Biochemist: This helical site on a DUF892 family protein mixes carboxylates and lysines with a few greasy side chains. How does a minibinder satisfy both kinds of surface?

The target sequence: MDANLINPANSEVIKEHFVHHLNRIYFGKRYLQKHLPDLNKLSSFKKLKQGLDETWEDVNKQVKRIEKIYDLIDAQPAKENCVPIITVFKDAFEPQEYGLQSTLLNDIDIILYLQLLEHINMTSYRMLKILAANMGKTEVEQLLLESFDESSDNDKLFVMIADEYVQLRHNN

The starting binder, 67 residues long: MDFERMTMSELIDVVARAYAASDRGDPAASGITPDERRDARRVLFRRTKGEEELSAVIAAINRLARR

Co-folded model of the target and the binder:
């Protein structure tokens, strides 16, 4: 008797968890892909606008990698609203509330929430990599690692931007 | 350009020069493209271990870029 036939549900359960968490980050990334340019319009700090453009390019690459992952595991995106990224973004940046704040506070708030979003991304990619390893999907693991590395770089970039922003205000 | 072969000090200088040129409105003066600046930064940040080293690296970049 094949051991897999004795307990066949375990590999399907792992795949179901993987797809569920992949859907969450996929829809979150699609939301950021659409809305990061709007956030760029709110910033008055040149270095932050450049960082937002670079982050947007990374989001585009990550969306393509996630779509390749769906193909590699023979799965499809599910249309559901399980997106921590969307919730954080909407809570922080609702246009009517945000437009009432000063431009100085807007830039530092933007930086703070972008770092929070990158940590959500890093956590999601790390968990997905653990699940992919248990599925024996080496190419999927590599794609998730590349996306994790991009998110980690963007987080550090925002630290660099914040440091400059604060230093310019301090030296006045 | 092969940023993986550069030392940390060389990478800090390349990244700082690229940001300084961009801040002056002349990004071409740095001798690298915006994509190359990003690649150099990624190599540098990947090699940076821990919050203390990251803070020192960022401070060095920002200080050199302001000169």
């Amino acid at each position: 008797m094949d051991a897999n036939l004795i307990n066949p549900a375990n590999s399907e359960v792992i795949k179901e968890h993987f797809v569920h968490h992949l859907n969450r980050i996929y829809f979150g990334k699609r939301y950021l892909q659409k809305h990061l340019p709007d956030l760029n319009k709110l910033s008055s700090f040149k270095k932050l606008k450049q960082g937002l453009d670079e982050t947007w390019e990374d989001v585009n690459k990550q969306v393509k990698r996630i779509e390749k992952i769906y193909d590699l595991i023979d799965a499809q995106p599910a249309k559901e609203n399980c997106v921590p990224i969307i919730t954080v973004f909407k809570d922080a940046f609702e246009p009517q509330e945000y437009g009432l704040q000063s431009t100085l506070l807007n830039d530092i708030d933007i930086i703070l929430y972008l770092q929070l979003l990158e940590h959500i991304n890093m956590t999601s990619y790390r968990m997905l990599k653990i699940l992919a390893a248990n599925m024996g999907k080496t190419e999927v693991e590599q794609l998730l690692l590349e996306s994790f590395d991009e998110s980690s770089d963007n987080d550090k970039l925002f630290v660099m931007i914040a440091d400059e922003y604060v230093q310019l205000r301090h030296n006045n | 350009m092969d940023f993986e072969r550069m030392t940390m000090s060389e990478l800090i200088d390349v990244v700082a020069r690229a940001y300084a040129a961009s801040d002056r409105g002349d990004p071409a003066a740095s001798g690298i493209t915006p994509d190359e600046r990003r690649d150099a930064r990624r190599v540098l940040f990947r090699r940076t271990k821990g919050e203390e080293e990251l803070s020192a690296v960022i401070a060095a970049i920002n200080r050199l870029a302001r000169r």

Structural biologist: Every structure and outcome here is a computed prediction, not an experimental measurement. Each variant is compared with the parent sequence, the best design so far.

Biochemist: What about the binder edits Tyr19→Val and Phe45→Val?

Structural biologist: Tyr19, in helix 1, rests on target Lys47 and Met160; Phe45, in helix 2, on Lys156 and Met160. Predicted affinity is far lower, with no reliable pose. Valines probably cover too little surface.

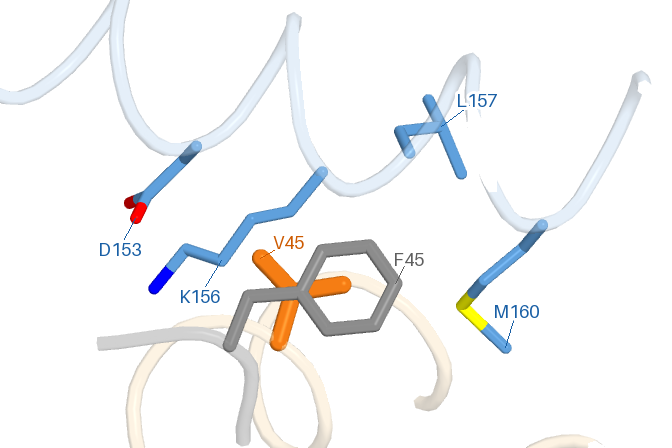
Phe45→Val near target Lys156 and Met160, with the old side chain gray, the new one orange and target residues blue. Here and below, any dashes link polar atoms that lie close in one sampled model; some don't hold up in repeat predictions, and the text doesn't count them.

Biochemist: And Arg42→Phe with Leu54→Phe?

Structural biologist: Arg42, in helix 2, pairs with target Asp58 and Asp153; Leu54, in helix 3, touches Lys156. The edits are predicted to weaken binding greatly, leaving placement uncertain. Phenylalanine cannot replace salt bridges, and it may crowd position 54.

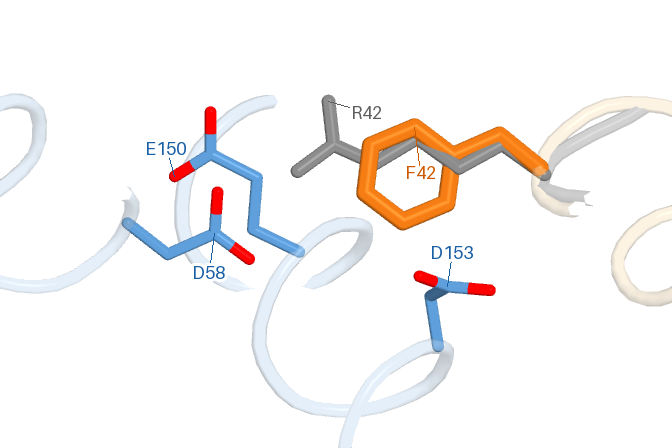
Arg42→Phe, laid onto the earlier pose, near target Asp58 and Asp153.

Biochemist: Tyr19→Trp with Arg41→His?

Structural biologist: Tyr19 covers target Lys47 and Met160, while Arg41, in helix 2, bridges Glu54 and Asp153 and lies against Leu157. Predicted affinity drops sharply. Trp19 adds contacts with target Ile161 and Glu164, but His41 trades both salt bridges for a hydrogen bond to Glu54. Lost charge may outweigh extra packing.

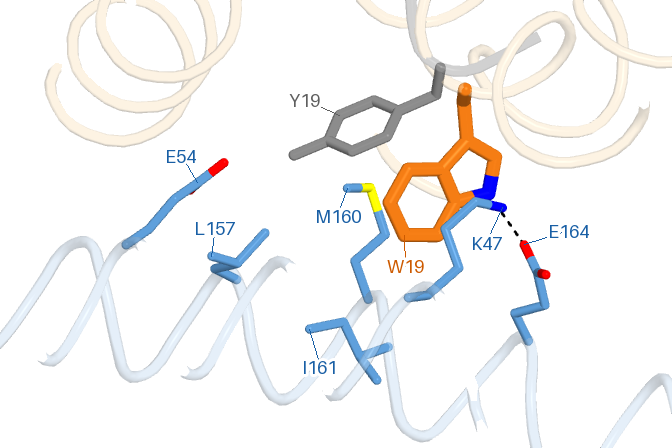
Tyr19→Trp among target Lys47, Met160, Ile161 and Glu164.

Biochemist: Arg38→Met with Leu54→Met?

Structural biologist: Arg38, in helix 2, pairs with target Glu57 and Asp58 despite nearby Lys61; Leu54 meets Lys156. Modelled binding is much weaker, and no dependable pose emerges. Removing a cation from acidic surroundings is a plausible cause.

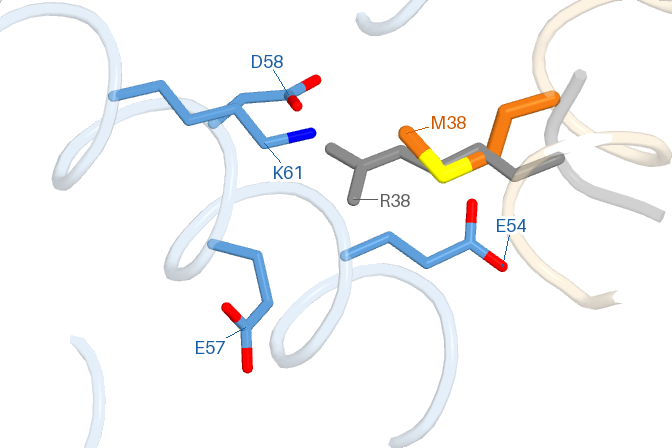
Arg38→Met near target Glu54, Glu57, Asp58 and Lys61.

Biochemist: Ala65→Ser with Arg67→Gln?

Structural biologist: Both sit at the binder's C-terminal end, without steady target contact. The pair is predicted to strengthen binding and joins the parent sequence. Ser65 grazes target Lys47, binder Arg66 pairs with Glu164, and binder Asp23 gains a backbone hydrogen bond to Lys46. The benefit may be indirect.

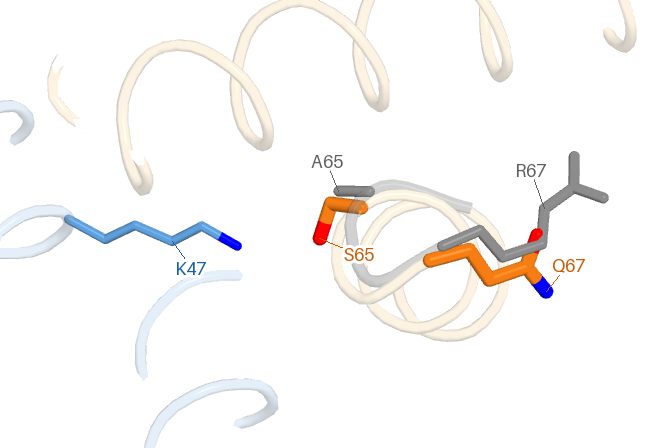
Ala65→Ser and Arg67→Gln, with target Lys47.

Biochemist: Tyr19→Met with Arg42→Gln?

Structural biologist: Tyr19 leans on target Lys47 and Met160; Arg42 bridges Asp58 and Asp153. Predicted affinity falls steeply, without a trustworthy pose. Losing the ring, the charge or both could be responsible.

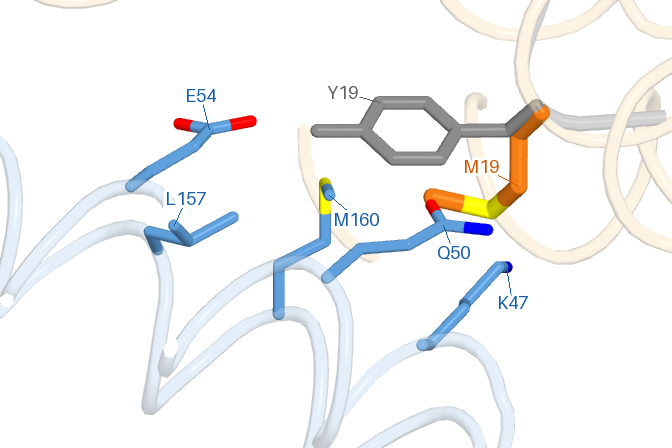
Tyr19→Met, laid onto the earlier pose, near target Lys47 and Met160.

Biochemist: Gly25→Ala with Arg37→Glu?

Structural biologist: Gly25, in a loop, brushes target Lys46; Arg37, in helix 2, pairs with Glu54. This variant is predicted to weaken binding. Ala25 makes no steady contact, and Glu37 faces target Glu54, probably repelling it. Binder Arg66 also loses its salt bridge, though Tyr19 gains contacts.

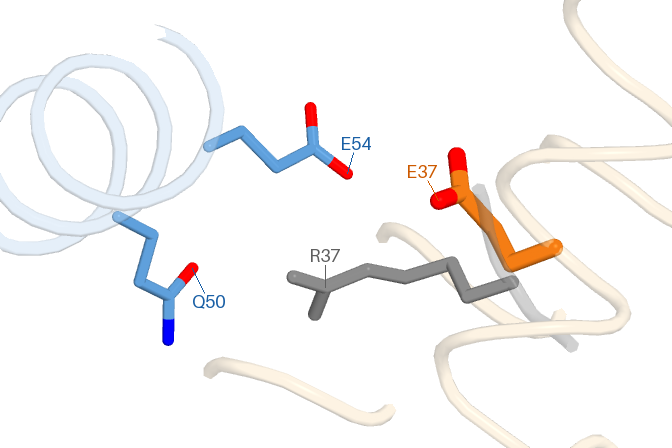
Arg37→Glu near target Gln50 and Glu54.

Biochemist: Phe45→Leu with Leu54→Val?

Structural biologist: Both old residues touch target Lys156, and Phe45 also reaches Met160. Predicted affinity is much lower, with no settled pose. Both replacements are greasy but smaller, suggesting that size or shape matters.

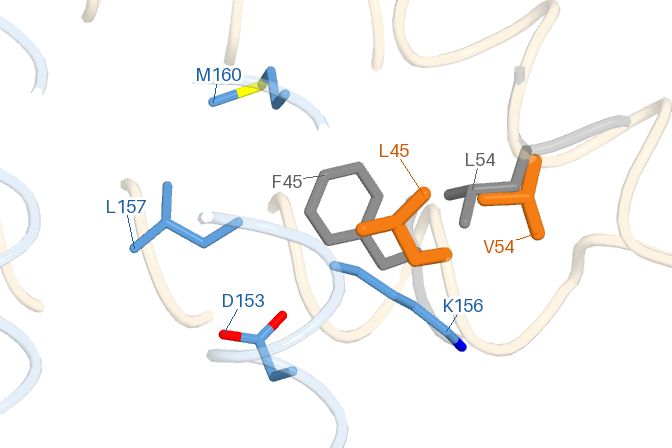
Phe45→Leu and Leu54→Val near target Lys156, Leu157 and Met160.

Biochemist: Tyr19→Trp again, now with Arg41→Glu?

Structural biologist: Tyr19 contacts target Lys47 and Met160; Arg41 pairs with Glu54 and Asp153. Computed binding weakens drastically, and placement is unreliable. Tryptophan had a pose alongside His41, so a carboxylate facing target acids is the likelier reason for losing it.

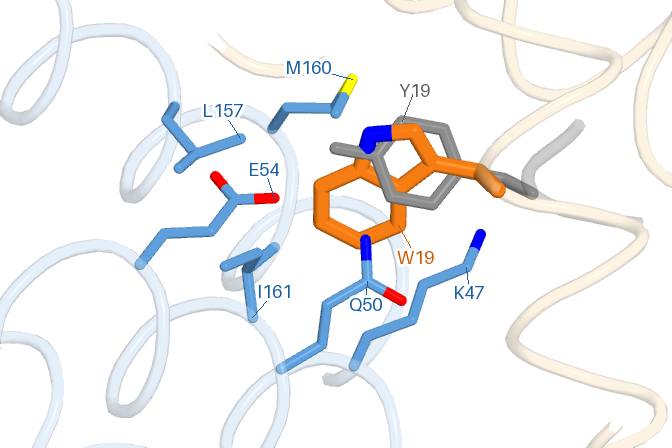
Tyr19→Trp near target Lys47, Met160 and Ile161.

Biochemist: Tyr19→Asn with Ser22→Asn?

Structural biologist: In helix 1, Tyr19 covers target Lys47 and Met160, and Ser22 hydrogen-bonds to Gln50. The edits are predicted to weaken binding severely, with no credible pose. A short amide probably substitutes poorly for the ring; Ser22's share is unknown.

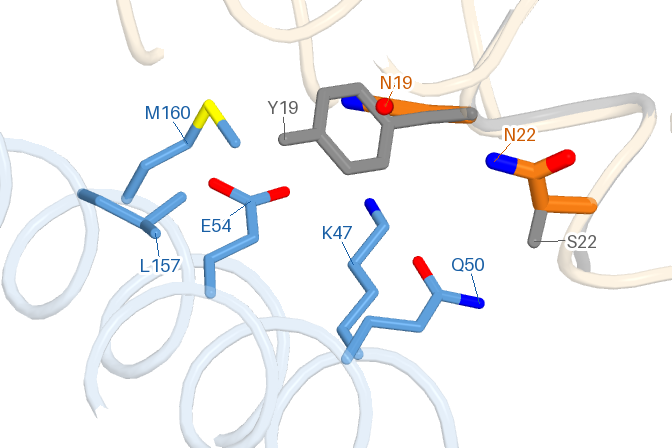
Tyr19→Asn and Ser22→Asn, laid onto the earlier pose, near target Lys47, Gln50 and Met160.

Biochemist: Arg37→Ser with Arg41→Gln?

Structural biologist: Both arginines pair with target Glu54, and Arg41 also with Asp153. Predicted affinity is far lower, and the pose is unresolved. Neutral replacements presumably leave those acids short of partners.

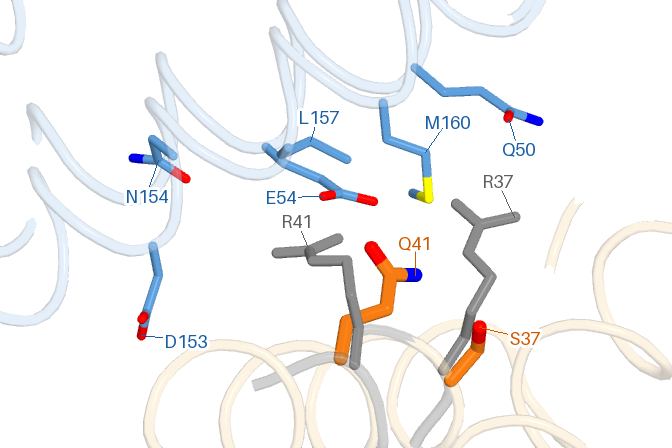
Arg41→Gln and Arg37→Ser near target Glu54, Asp153 and Leu157.

Biochemist: Thr48→Ala with Ala60→Gly?

Structural biologist: Thr48, in a loop, skims target Lys156; Ala60, in helix 3, has no steady contact. Predicted affinity is higher, so both edits are kept. Neither new residue steadily touches the target. Binder Phe45 gains packing on target Leu157 while Asp23 loses its backbone hydrogen bond, which hardly explains the improvement.

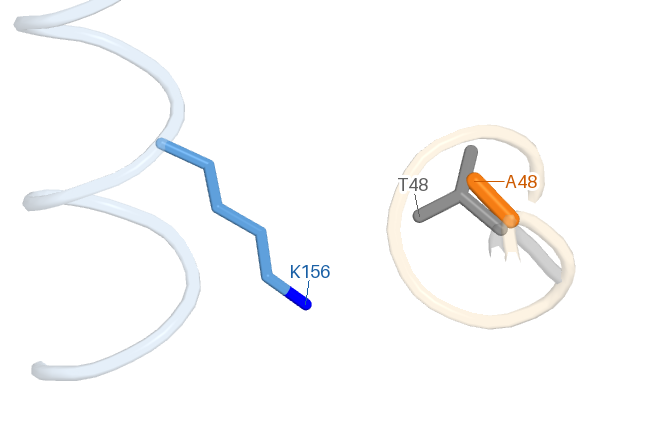
Thr48→Ala near target Lys156.

Biochemist: Arg42→Lys with Ile61→Met?

Structural biologist: Arg42 bridges target Asp58 and Asp153; Ile61, in helix 3, sits on Met160. Predicted affinity is lower. Met61 preserves that contact, but Lys42 only rests against Asp153, with both salt bridges gone. Arginine's reach and forked head may matter beyond its charge.

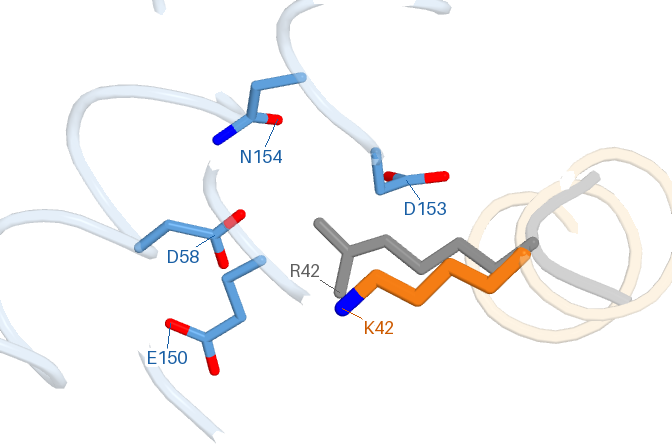
Arg42→Lys near target Asp58 and Asp153.

Biochemist: Arg38→Met with Arg42→Gln?

Structural biologist: In this parent sequence, Arg38 pairs with target Glu57, and Arg42 with Asp58 and Asp153. The variant is predicted to weaken binding greatly. Met38 still lies against target Glu54 and Gln42 against Asp153, but packing apparently cannot replace the salt bridges.

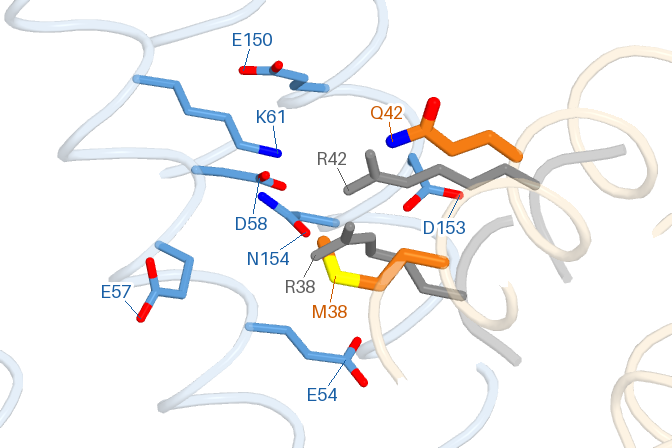
Arg38→Met and Arg42→Gln near target Glu54, Glu57, Asp58 and Asp153.

Biochemist: Pro34→Lys with Ser55→Met?

Structural biologist: Neither Pro34, in helix 2, nor Ser55, in helix 3, steadily contacts the target. Together the edits are predicted to strengthen binding, and they enter the parent sequence. Lys34 pairs with target Glu57, Met55 settles on Val159, and binder Asp23 regains its hydrogen bond. Either edit could help, since each matches its neighbour's chemistry.

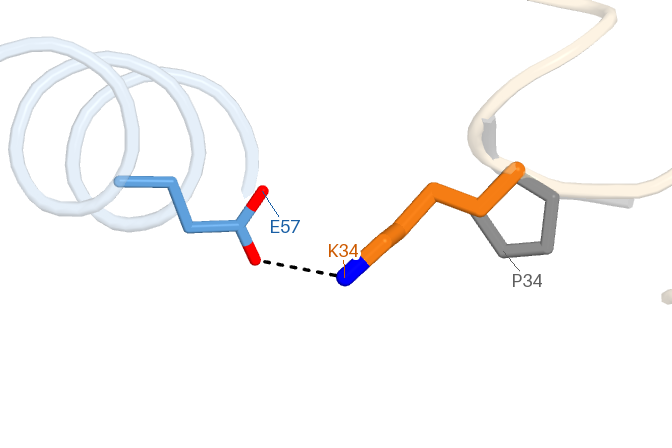
Pro34→Lys beside target Glu57.

Biochemist: Lys34→Glu with Arg41→Val?

Structural biologist: Lys34 pairs with target Glu57; Arg41 now bridges Glu54 and lies on Leu157 and Met160. Predicted affinity is far lower. The pose shifts, leaving Glu34 without steady contact and Val41 against target Ala133. Losing both cations probably unseats helix 2.

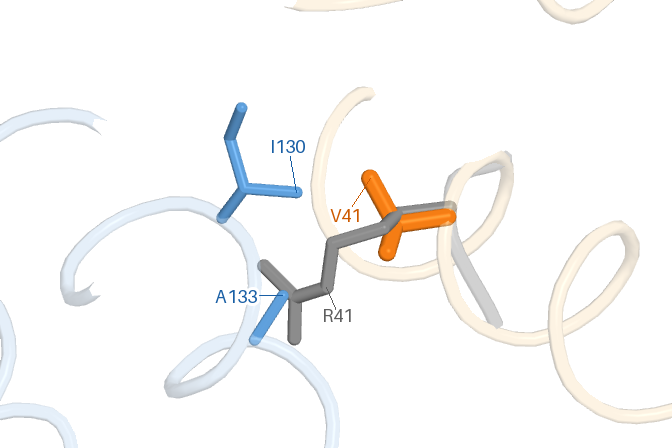
Arg41→Val, with the old binder laid onto the new pose, near target Ile130 and Ala133.

Biochemist: Which design comes out best?

Structural biologist: The one carrying Pro34→Lys, Thr48→Ala, Ser55→Met, Ala60→Gly, Ala65→Ser and Arg67→Gln. Its predicted affinity is far above the start's, with a confidently modelled interface.

Its sequence: MDFERMTMSELIDVVARAYAASDRGDPAASGITKDERRDARRVLFRRAKGEEELMAVIAGINRLSRQ

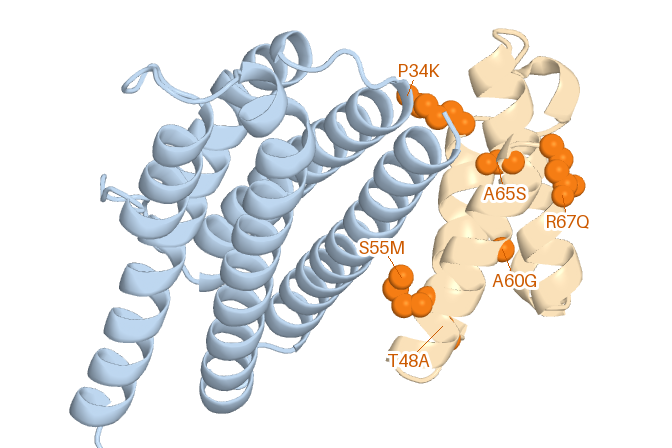
The final complex, target pale blue and binder pale orange, with side chains that differ from the start as orange spheres.

Biochemist: So what does this target want?

Structural biologist: The predictions favor a positive helix 2, with binder arginines at 37, 38, 41 and 42 and lysine at 34 facing target Glu54, Glu57, Asp58 and Asp153. Beside it, they favor keeping binder Tyr19, Phe45, Leu54, Ile58 and Ile61 over target Lys47, Lys156, Leu157, Val159 and Met160, with Met55 extending the cover. Binder Ser22, Asp23, Asn62 and Arg66 supply polar contacts around the edge.

The edits came in pairs, so individual contributions remain inferences. Still, the predictions argue against neutralizing or reversing those positive charges, treating lysine as equivalent to Arg42, or shrinking the aromatic residues. The predicted gains all come from editing positions that had little or no target contact.